# Shaping a nanobody against a DUF3574 domain

The site on this bacterial DUF3574 domain-containing protein posed a mixed chemical problem. Its loops and strands placed acidic and basic side chains beside aromatic and aliphatic ones, so a binder had to cover nonpolar surface while accommodating charges of both signs.

Target sequence: MTKELAEQLGARKNASTLLVLFIPSVDRYGVAIDQDAWVERALSFLGSAFGGATAFPQAKGVWRDDGRNAELVFDAPVIVNCYTSETLIEQEIDSLRAFLLEMGSETRQGAVGLVIDRDYLEIEFPLENDPHG

Starting nanobody: EVQLQASGGGFVQPGGSLRLSCAASGATSNIYTMGWFRQAPGKEREFVSAIERRDPSYHYYADSVKGRFTISRDNSKNTVYLQMNSLRAEDTATYYCAWEEKGGRYAHFDYWGQGTQVTVSS

Modelled complex:
């Protein structure tokens, strides 16, 4: 029989879902963006929508570009953690999407990523409104 | 296959202006972005400016040239332009045009011109 870990710690369970945003340091052309301003905007949005968030110091990251002969691409994101619930994410999904789309568009990203618990999700740009010629 | 020809470079005094052109021949229907890069002696090639083929309101500048350089294009002539105003000695470089066939997470320029020399000296 498994006891709930929060009860064993004498703790109140306050959140059940981890939401992670990645704030880029450069656009898709390698041109610096105002990362500090976007970190502040992310904290303000997540705080208002979900009750709180924590931004970490700038990180070092790497990903493999399989479309370019497995070349390694390095970046310097700021990671922003937000503890929330699936219910609140569902309630705020339109505002979360709007924030991600605004960030991706205004900072000229090829893609914007986020994590919900263990799932990495990616929004690619340009959005599917390409005028067919 | 797309072939690019850059032109318009020259010698100019500080504060002067130049206009670069990059004309393309070949199949251009799949071009996503058209851009300019520059390389000064002893330095790495650097991004200068880019403009999207489909919507010219989507254009971008390196911080070092913002407010002084203007990118534009004329799709009917398959040509991209770079108007360079208020030129400085540090703008001296070989300027290359480059065109990206497909979009993606990071820009990947598939076609490159030969380059045109810009020299800004007193």

All structures and effects described here came from computation, and none was measured experimentally. Residues are numbered sequentially along each chain, without an antibody numbering scheme, and belong to the binder unless assigned to the target.

## CDR3 and the neighboring loops

The first mutant was Tyr32Asn + Thr33Tyr + Arg105Glu + Ala107Val. In CDR1, Tyr32 had rested against target Arg28 and Pro126, and Thr33 had hydrogen-bonded to target Tyr29. In CDR3, Arg105 had formed a salt bridge with target Glu122, and Ala107 a backbone hydrogen bond with target Arg28. The predicted affinity trailed far behind that of the starting design. No reliable binding geometry emerged, although placing an acid beside target Glu122 was a plausible liability.

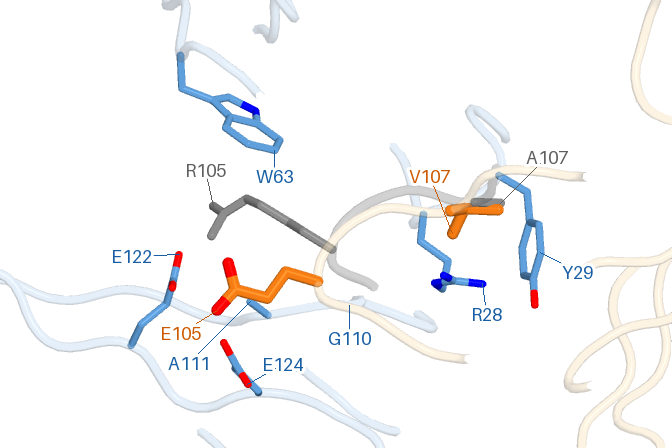
Arg105Glu and Ala107Val near target Arg28, Tyr29 and Glu122, with old side chains gray, new ones orange and target residues blue. Here and below, any dashes link polar atoms that lie close in one sampled model; the text follows the consensus of the predictions, so the two can differ.

Arg105Phe + Tyr106Ile changed two neighbors that had both touched target Trp63, the tyrosine also donating or accepting a hydrogen bond there. This mutant was predicted to bind worse. Its placement was uncertain, but neither new side chain could supply the lost polar interactions.

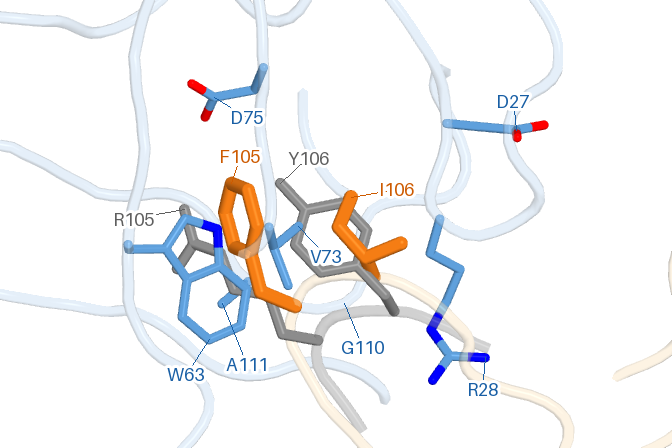
Arg105Phe and Tyr106Ile near target Trp63, Val73 and Ala111.

Thr28Ile + Glu52Gly + Arg54Ser + Arg105Ser replaced two residues without steady contacts, along with the arginines paired with target Asp130 and Glu122. The mutant was dropped, with weaker predicted binding. The model could not position it confidently, and the loss of salt bridges was one possible cause.

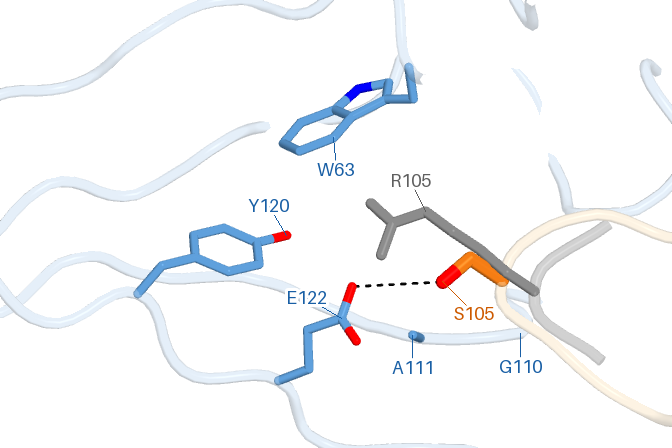
Arg105Ser near target Trp63, Tyr120 and Glu122.

## Around target Arg28, Tyr29 and Arg68

In Thr33Glu + Ser57Asn + Tyr58Phe + His108Gln, the original Thr33 had bonded to target Tyr29 and His108 to target Arg68. In CDR2, Ser57 had made no steady contact and Tyr58 had only grazed target Arg108. The model indicated improved binding, making this the best design so far. Glu33 kept the hydrogen bond and added a salt bridge to target Arg28, Phe58 settled against target Pro126, and Gln108 stayed with target Arg68. Charge pairing and nonpolar packing may both have helped.

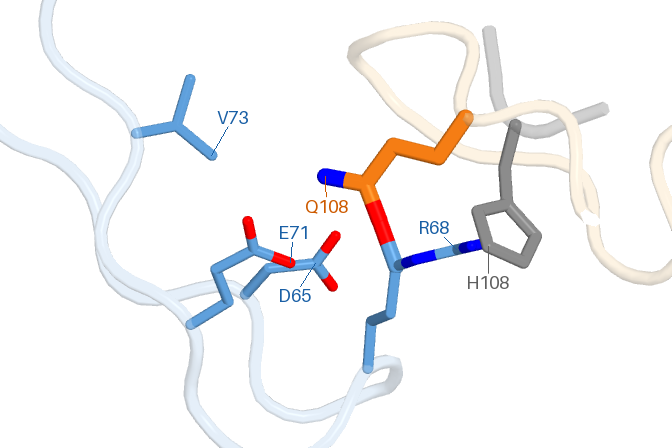
His108Gln near target Asp65, Arg68 and Glu71.

Glu33Leu + Gly104Lys + Arg105Met + Gln108Asp altered the residues paired with target Arg28 and Glu122, the glycine whose backbone bonded to target Arg28, and the glutamine beside target Arg68. Binding was predicted to be far looser than in the best design so far. No dependable structure resulted, but exchanging two salt-bridging residues for nonpolar ones probably contributed.

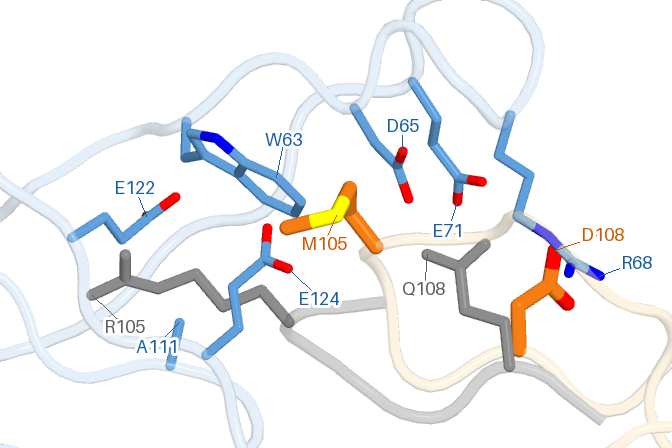
Arg105Met and Gln108Asp near target Trp63, Asp65, Arg68 and Glu122.

Glu33Tyr + Ala50Ser + Tyr106Glu + Phe109Leu changed three residues surrounding target Tyr29, plus the tyrosine now bonded to target Asp75. Once these were introduced, the modelled interaction weakened greatly. The arrangement was unresolved, though Glu106 might have been repelled by target Asp75, and Tyr33 could not preserve the salt bridge.

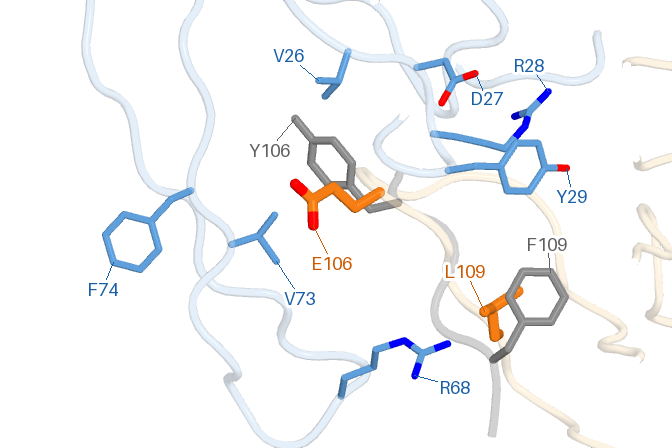
Tyr106Glu and Phe109Leu near target Arg28, Tyr29 and Val73.

## CDR3 across the target's strands

Glu52Asn + Arg54Asn + Gly103Arg + Tyr106Trp came next. Glu52 had lain against target Pro126, Arg54 now lacked a steady partner, Gly103 had brushed target Arg28, and Tyr106 had contacted target Val73 and Asp75. The predicted affinity exceeded that of the best design so far, and all four mutations were carried forward. Arg103 reached target Glu124, formed a salt bridge with target Glu128 and bonded to the backbone of target Phe125 and Pro126. Trp106 spread across target Arg28, Val73 and Asp75. Neither asparagine made steady contact, so the long cation and broader ring were the likelier contributors.

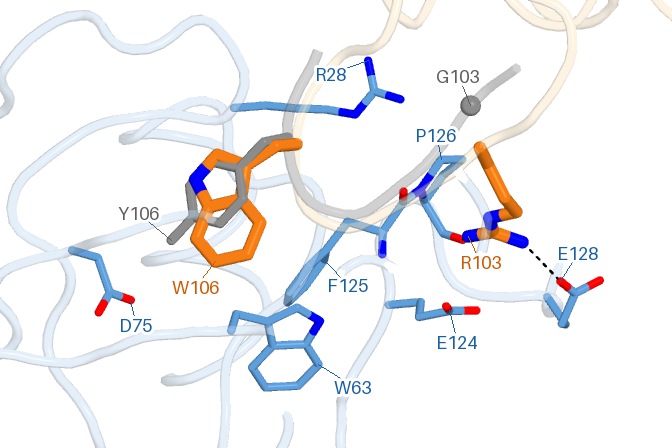
Tyr106Trp and Gly103Arg near target Arg28, Asp75, Glu124 and Glu128.

Ala107Tyr alone enlarged a residue that had nestled against target Arg28 and Tyr29. For this mutant, the interface was predicted to bind far worse. The binder shifted, losing the backbone hydrogen bond at position 107 and the salt bridge from Arg103 to target Glu128. There was apparently too little room for a ring.

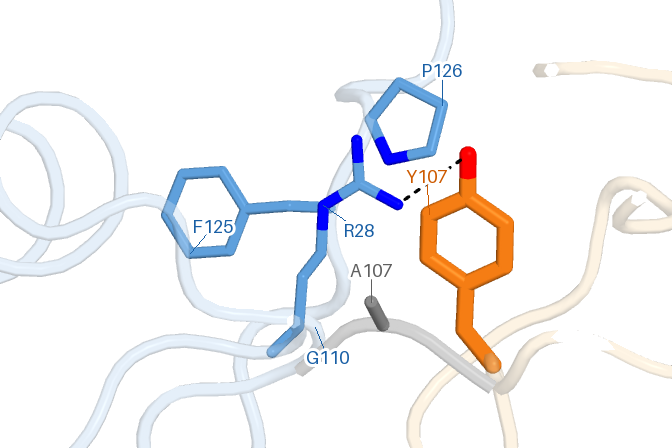
Ala107Tyr near target Arg28, Phe125 and Pro126.

Ala50Tyr + Arg105Asn + Trp106Met + Ala107Tyr replaced both alanines touching target Tyr29, the arginine paired with target Glu122 and the tryptophan over target Val73. It was discarded, with much poorer predicted binding. No trustworthy geometry was found, and Tyr107, already harmful alone, may have sufficed to explain the decline.

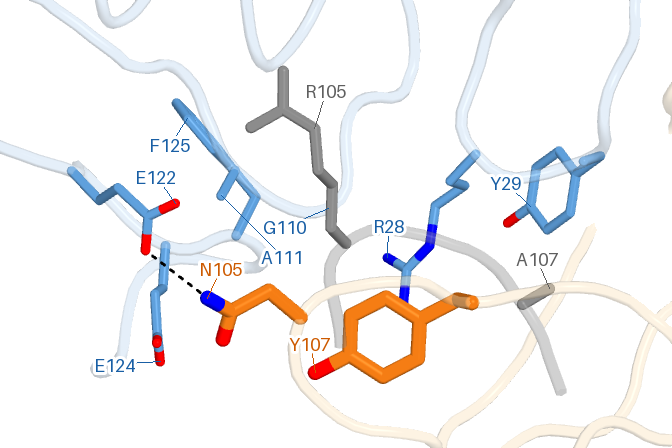
Arg105Asn and Ala107Tyr near target Arg28, Tyr29 and Glu122.

Phe58Ser + Arg105Tyr + Trp106Lys + Gln108Lys changed the residues contacting target Pro126, Glu122, Val73 and Arg68, respectively. The model indicated impaired binding. Tyr105 hydrogen-bonded to target Glu122, Lys106 bonded to the backbone of target Asp27, and Lys108 paired with target Glu71. However, Ser58 made no steady contact, and Arg103 left target Glu128 to sit near the like charge of target Arg28. The new polar contacts apparently did not repay these losses.

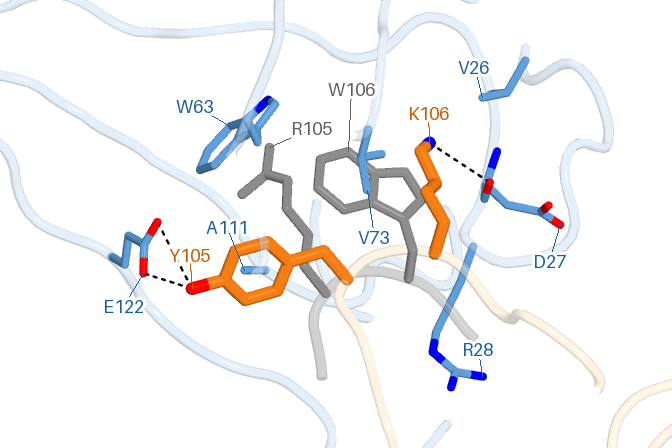
Arg105Tyr and Trp106Lys near target Asp27, Arg28, Val73 and Glu122.

## The patch around target Pro126

Tyr32Phe removed the hydroxyl from a ring that by now only skimmed target Arg28, Phe125 and Pro126. Binding was predicted to be tighter, and this became the best design so far. Phe32 lay against target Pro126, while Lys102 gained hydrogen bonds with target Arg28 and Gly67. The less polar ring probably seated more easily on the proline.

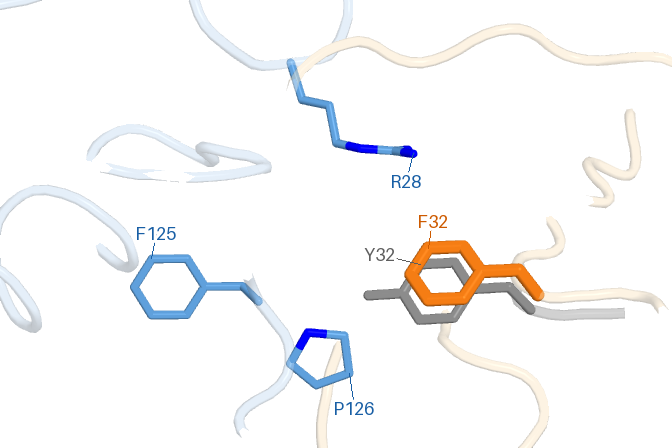
Tyr32Phe near target Arg28, Phe125 and Pro126.

Glu33Gln + Arg103Phe + Arg105Leu + Ala107Gly neutralized the partners of target Arg28, Glu124, Glu128 and Glu122, and removed the methyl group beside target Tyr29. With these mutations, the computed interaction weakened sharply. The model gave no credible placement, plausibly because so much charge pairing vanished together.

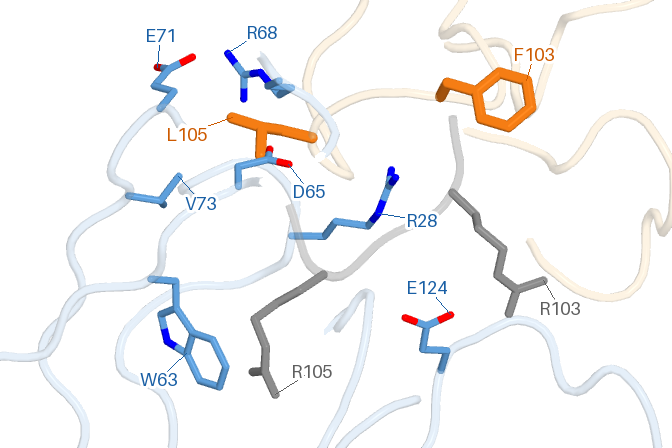
Arg105Leu and Arg103Phe near target Arg28, Trp63 and Glu124.

Phe58Ser + Glu100Ile replaced the ring covering target Phe125 and Pro126 and an acid paired with target Arg28. The predicted affinity fell far below that of the best design so far. Neither new residue held a steady contact, and the binder moved. The loss of either anchor could have promoted the shift.

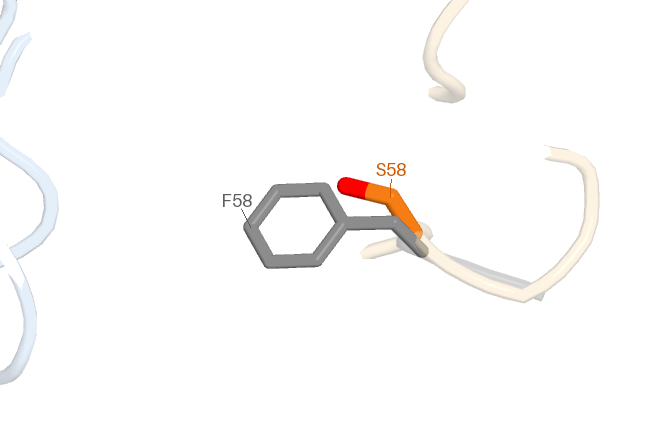
Phe58Ser, with no target residue close enough to be drawn.

Phe58Leu + Gly104Leu changed the same ring and the glycine bonded to target Arg28. This interface was predicted to bind much worse. Leu58 retained target Pro126 but lost target Phe125, while Leu104 kept the backbone bond and touched target Gly67. These modest changes did not fully explain so large a decline.

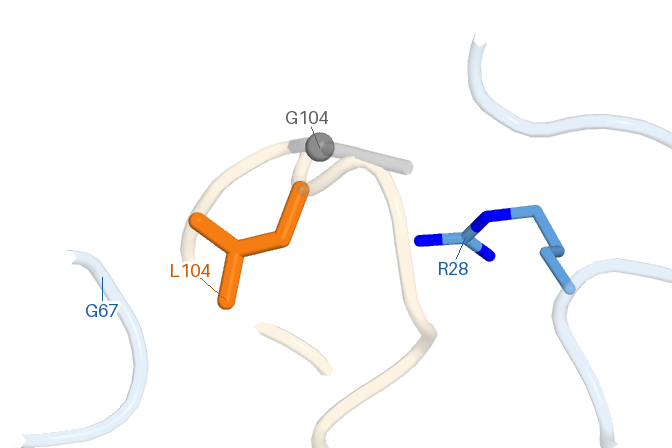
Gly104Leu near target Arg28 and Gly67.

Phe58Thr changed only the ring lying over target Phe125 and Pro126. The mutant was set aside, with weaker predicted binding. Thr58 reached the proline alone, suggesting that a broad aromatic face was needed to span both residues.

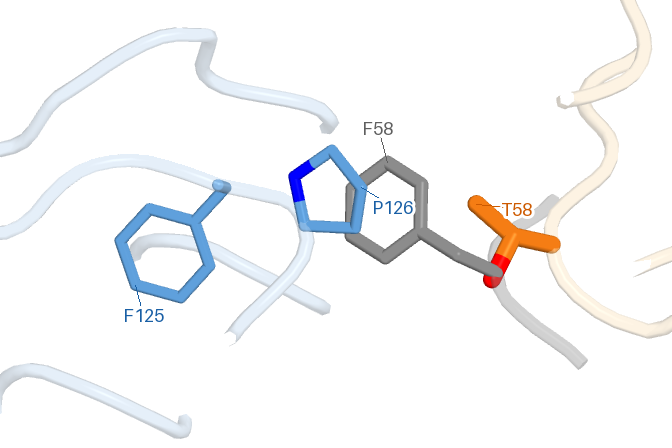
Phe58Thr near target Phe125 and Pro126.

## Along the target's Arg28 and Arg108 loops

Gly104Pro also stood alone, at the glycine whose backbone bonded to target Arg28. The model indicated severely impaired binding and offered no reliable structure. Proline lacks an amide hydrogen and restricts backbone angles. Since the lysine and leucine mutants had also fared badly, the loop may have needed a conformation most accessible to glycine.

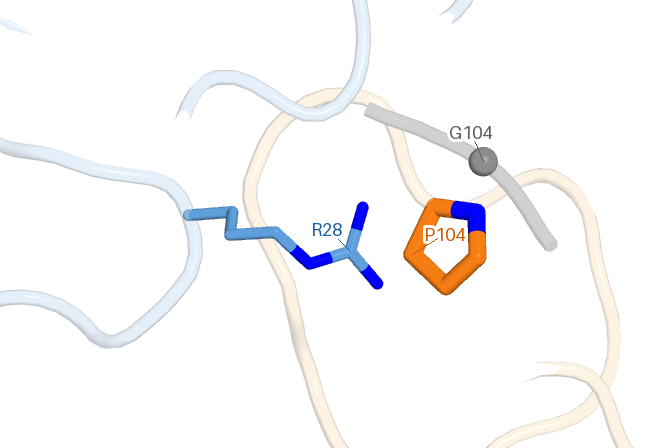
Gly104Pro near target Arg28.

His59Thr + Phe109Met replaced a CDR2 histidine without steady contacts and a CDR3 ring resting on target Tyr29. Binding was predicted to be tighter than in the best design so far, and both mutations were kept. Met109 preserved the packing, while Thr59 and Asn57 gained backbone hydrogen bonds with target Arg108. These may have outweighed the loss of some framework contacts, including the salt bridge from Asp63 to that arginine, but neither mutation was tested separately.

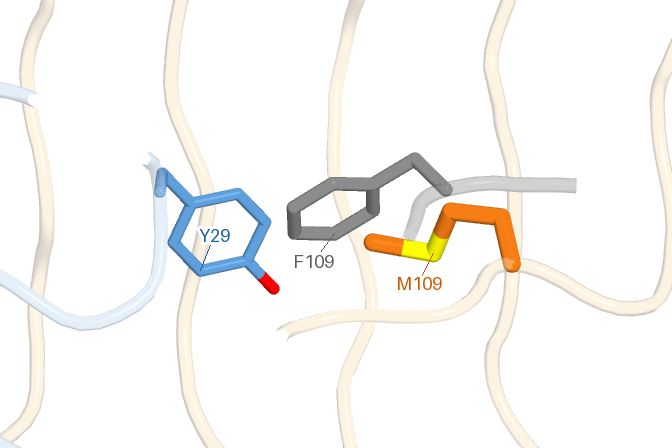
Phe109Met near target Tyr29.

## The assembled interface

The His59Thr + Phe109Met mutant was the best design overall, with a confidently modelled interface and far better predicted binding than the starting nanobody.

Final sequence: EVQLQASGGGFVQPGGSLRLSCAASGATSNIFEMGWFRQAPGKEREFVSAINRNDPNFTYYADSVKGRFTISRDNSKNTVYLQMNSLRAEDTATYYCAWEEKRGRWAQMDYWGQGTQVTVSS

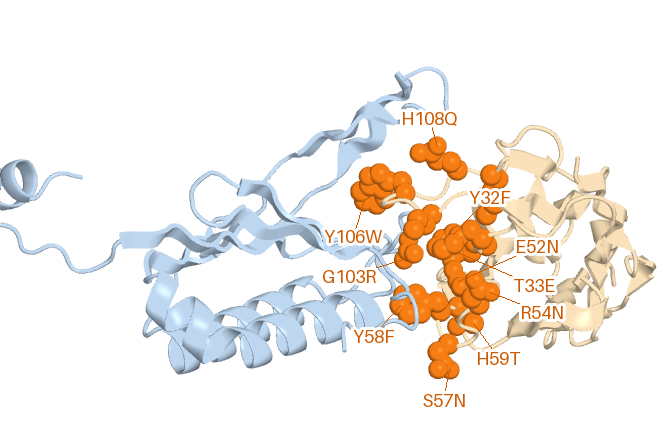
The whole final complex, with the target pale blue, the binder pale orange and side chains differing from the start as orange spheres.

The predictions favored enclosing target Arg28 and Tyr29. Glu33 and Glu100 supplied negative charge for the arginine, which also bonded to the backbone at binder positions 104, 106 and 107. Phe47, Ala50, Tyr60 and Met109 surrounded the tyrosine.

They also favored arginines at 103 and 105, facing target Glu124, Glu128 and Glu122. Every mutant lacking Arg105 fared worse, although it was never changed alone. Trp106 over target Trp63 and Val73, and polar Gln108 beside target Asp65 and Arg68, likewise entered only in combinations.

Single mutations gave the clearest guidance: phenylalanines at 32 and 58 beside target Pro126, glycine at 104 and little bulk at 107. The predictions argued against proline at 104, tyrosine at 107 and smaller side chains at 58, and more tentatively against removing the charges that complemented the target.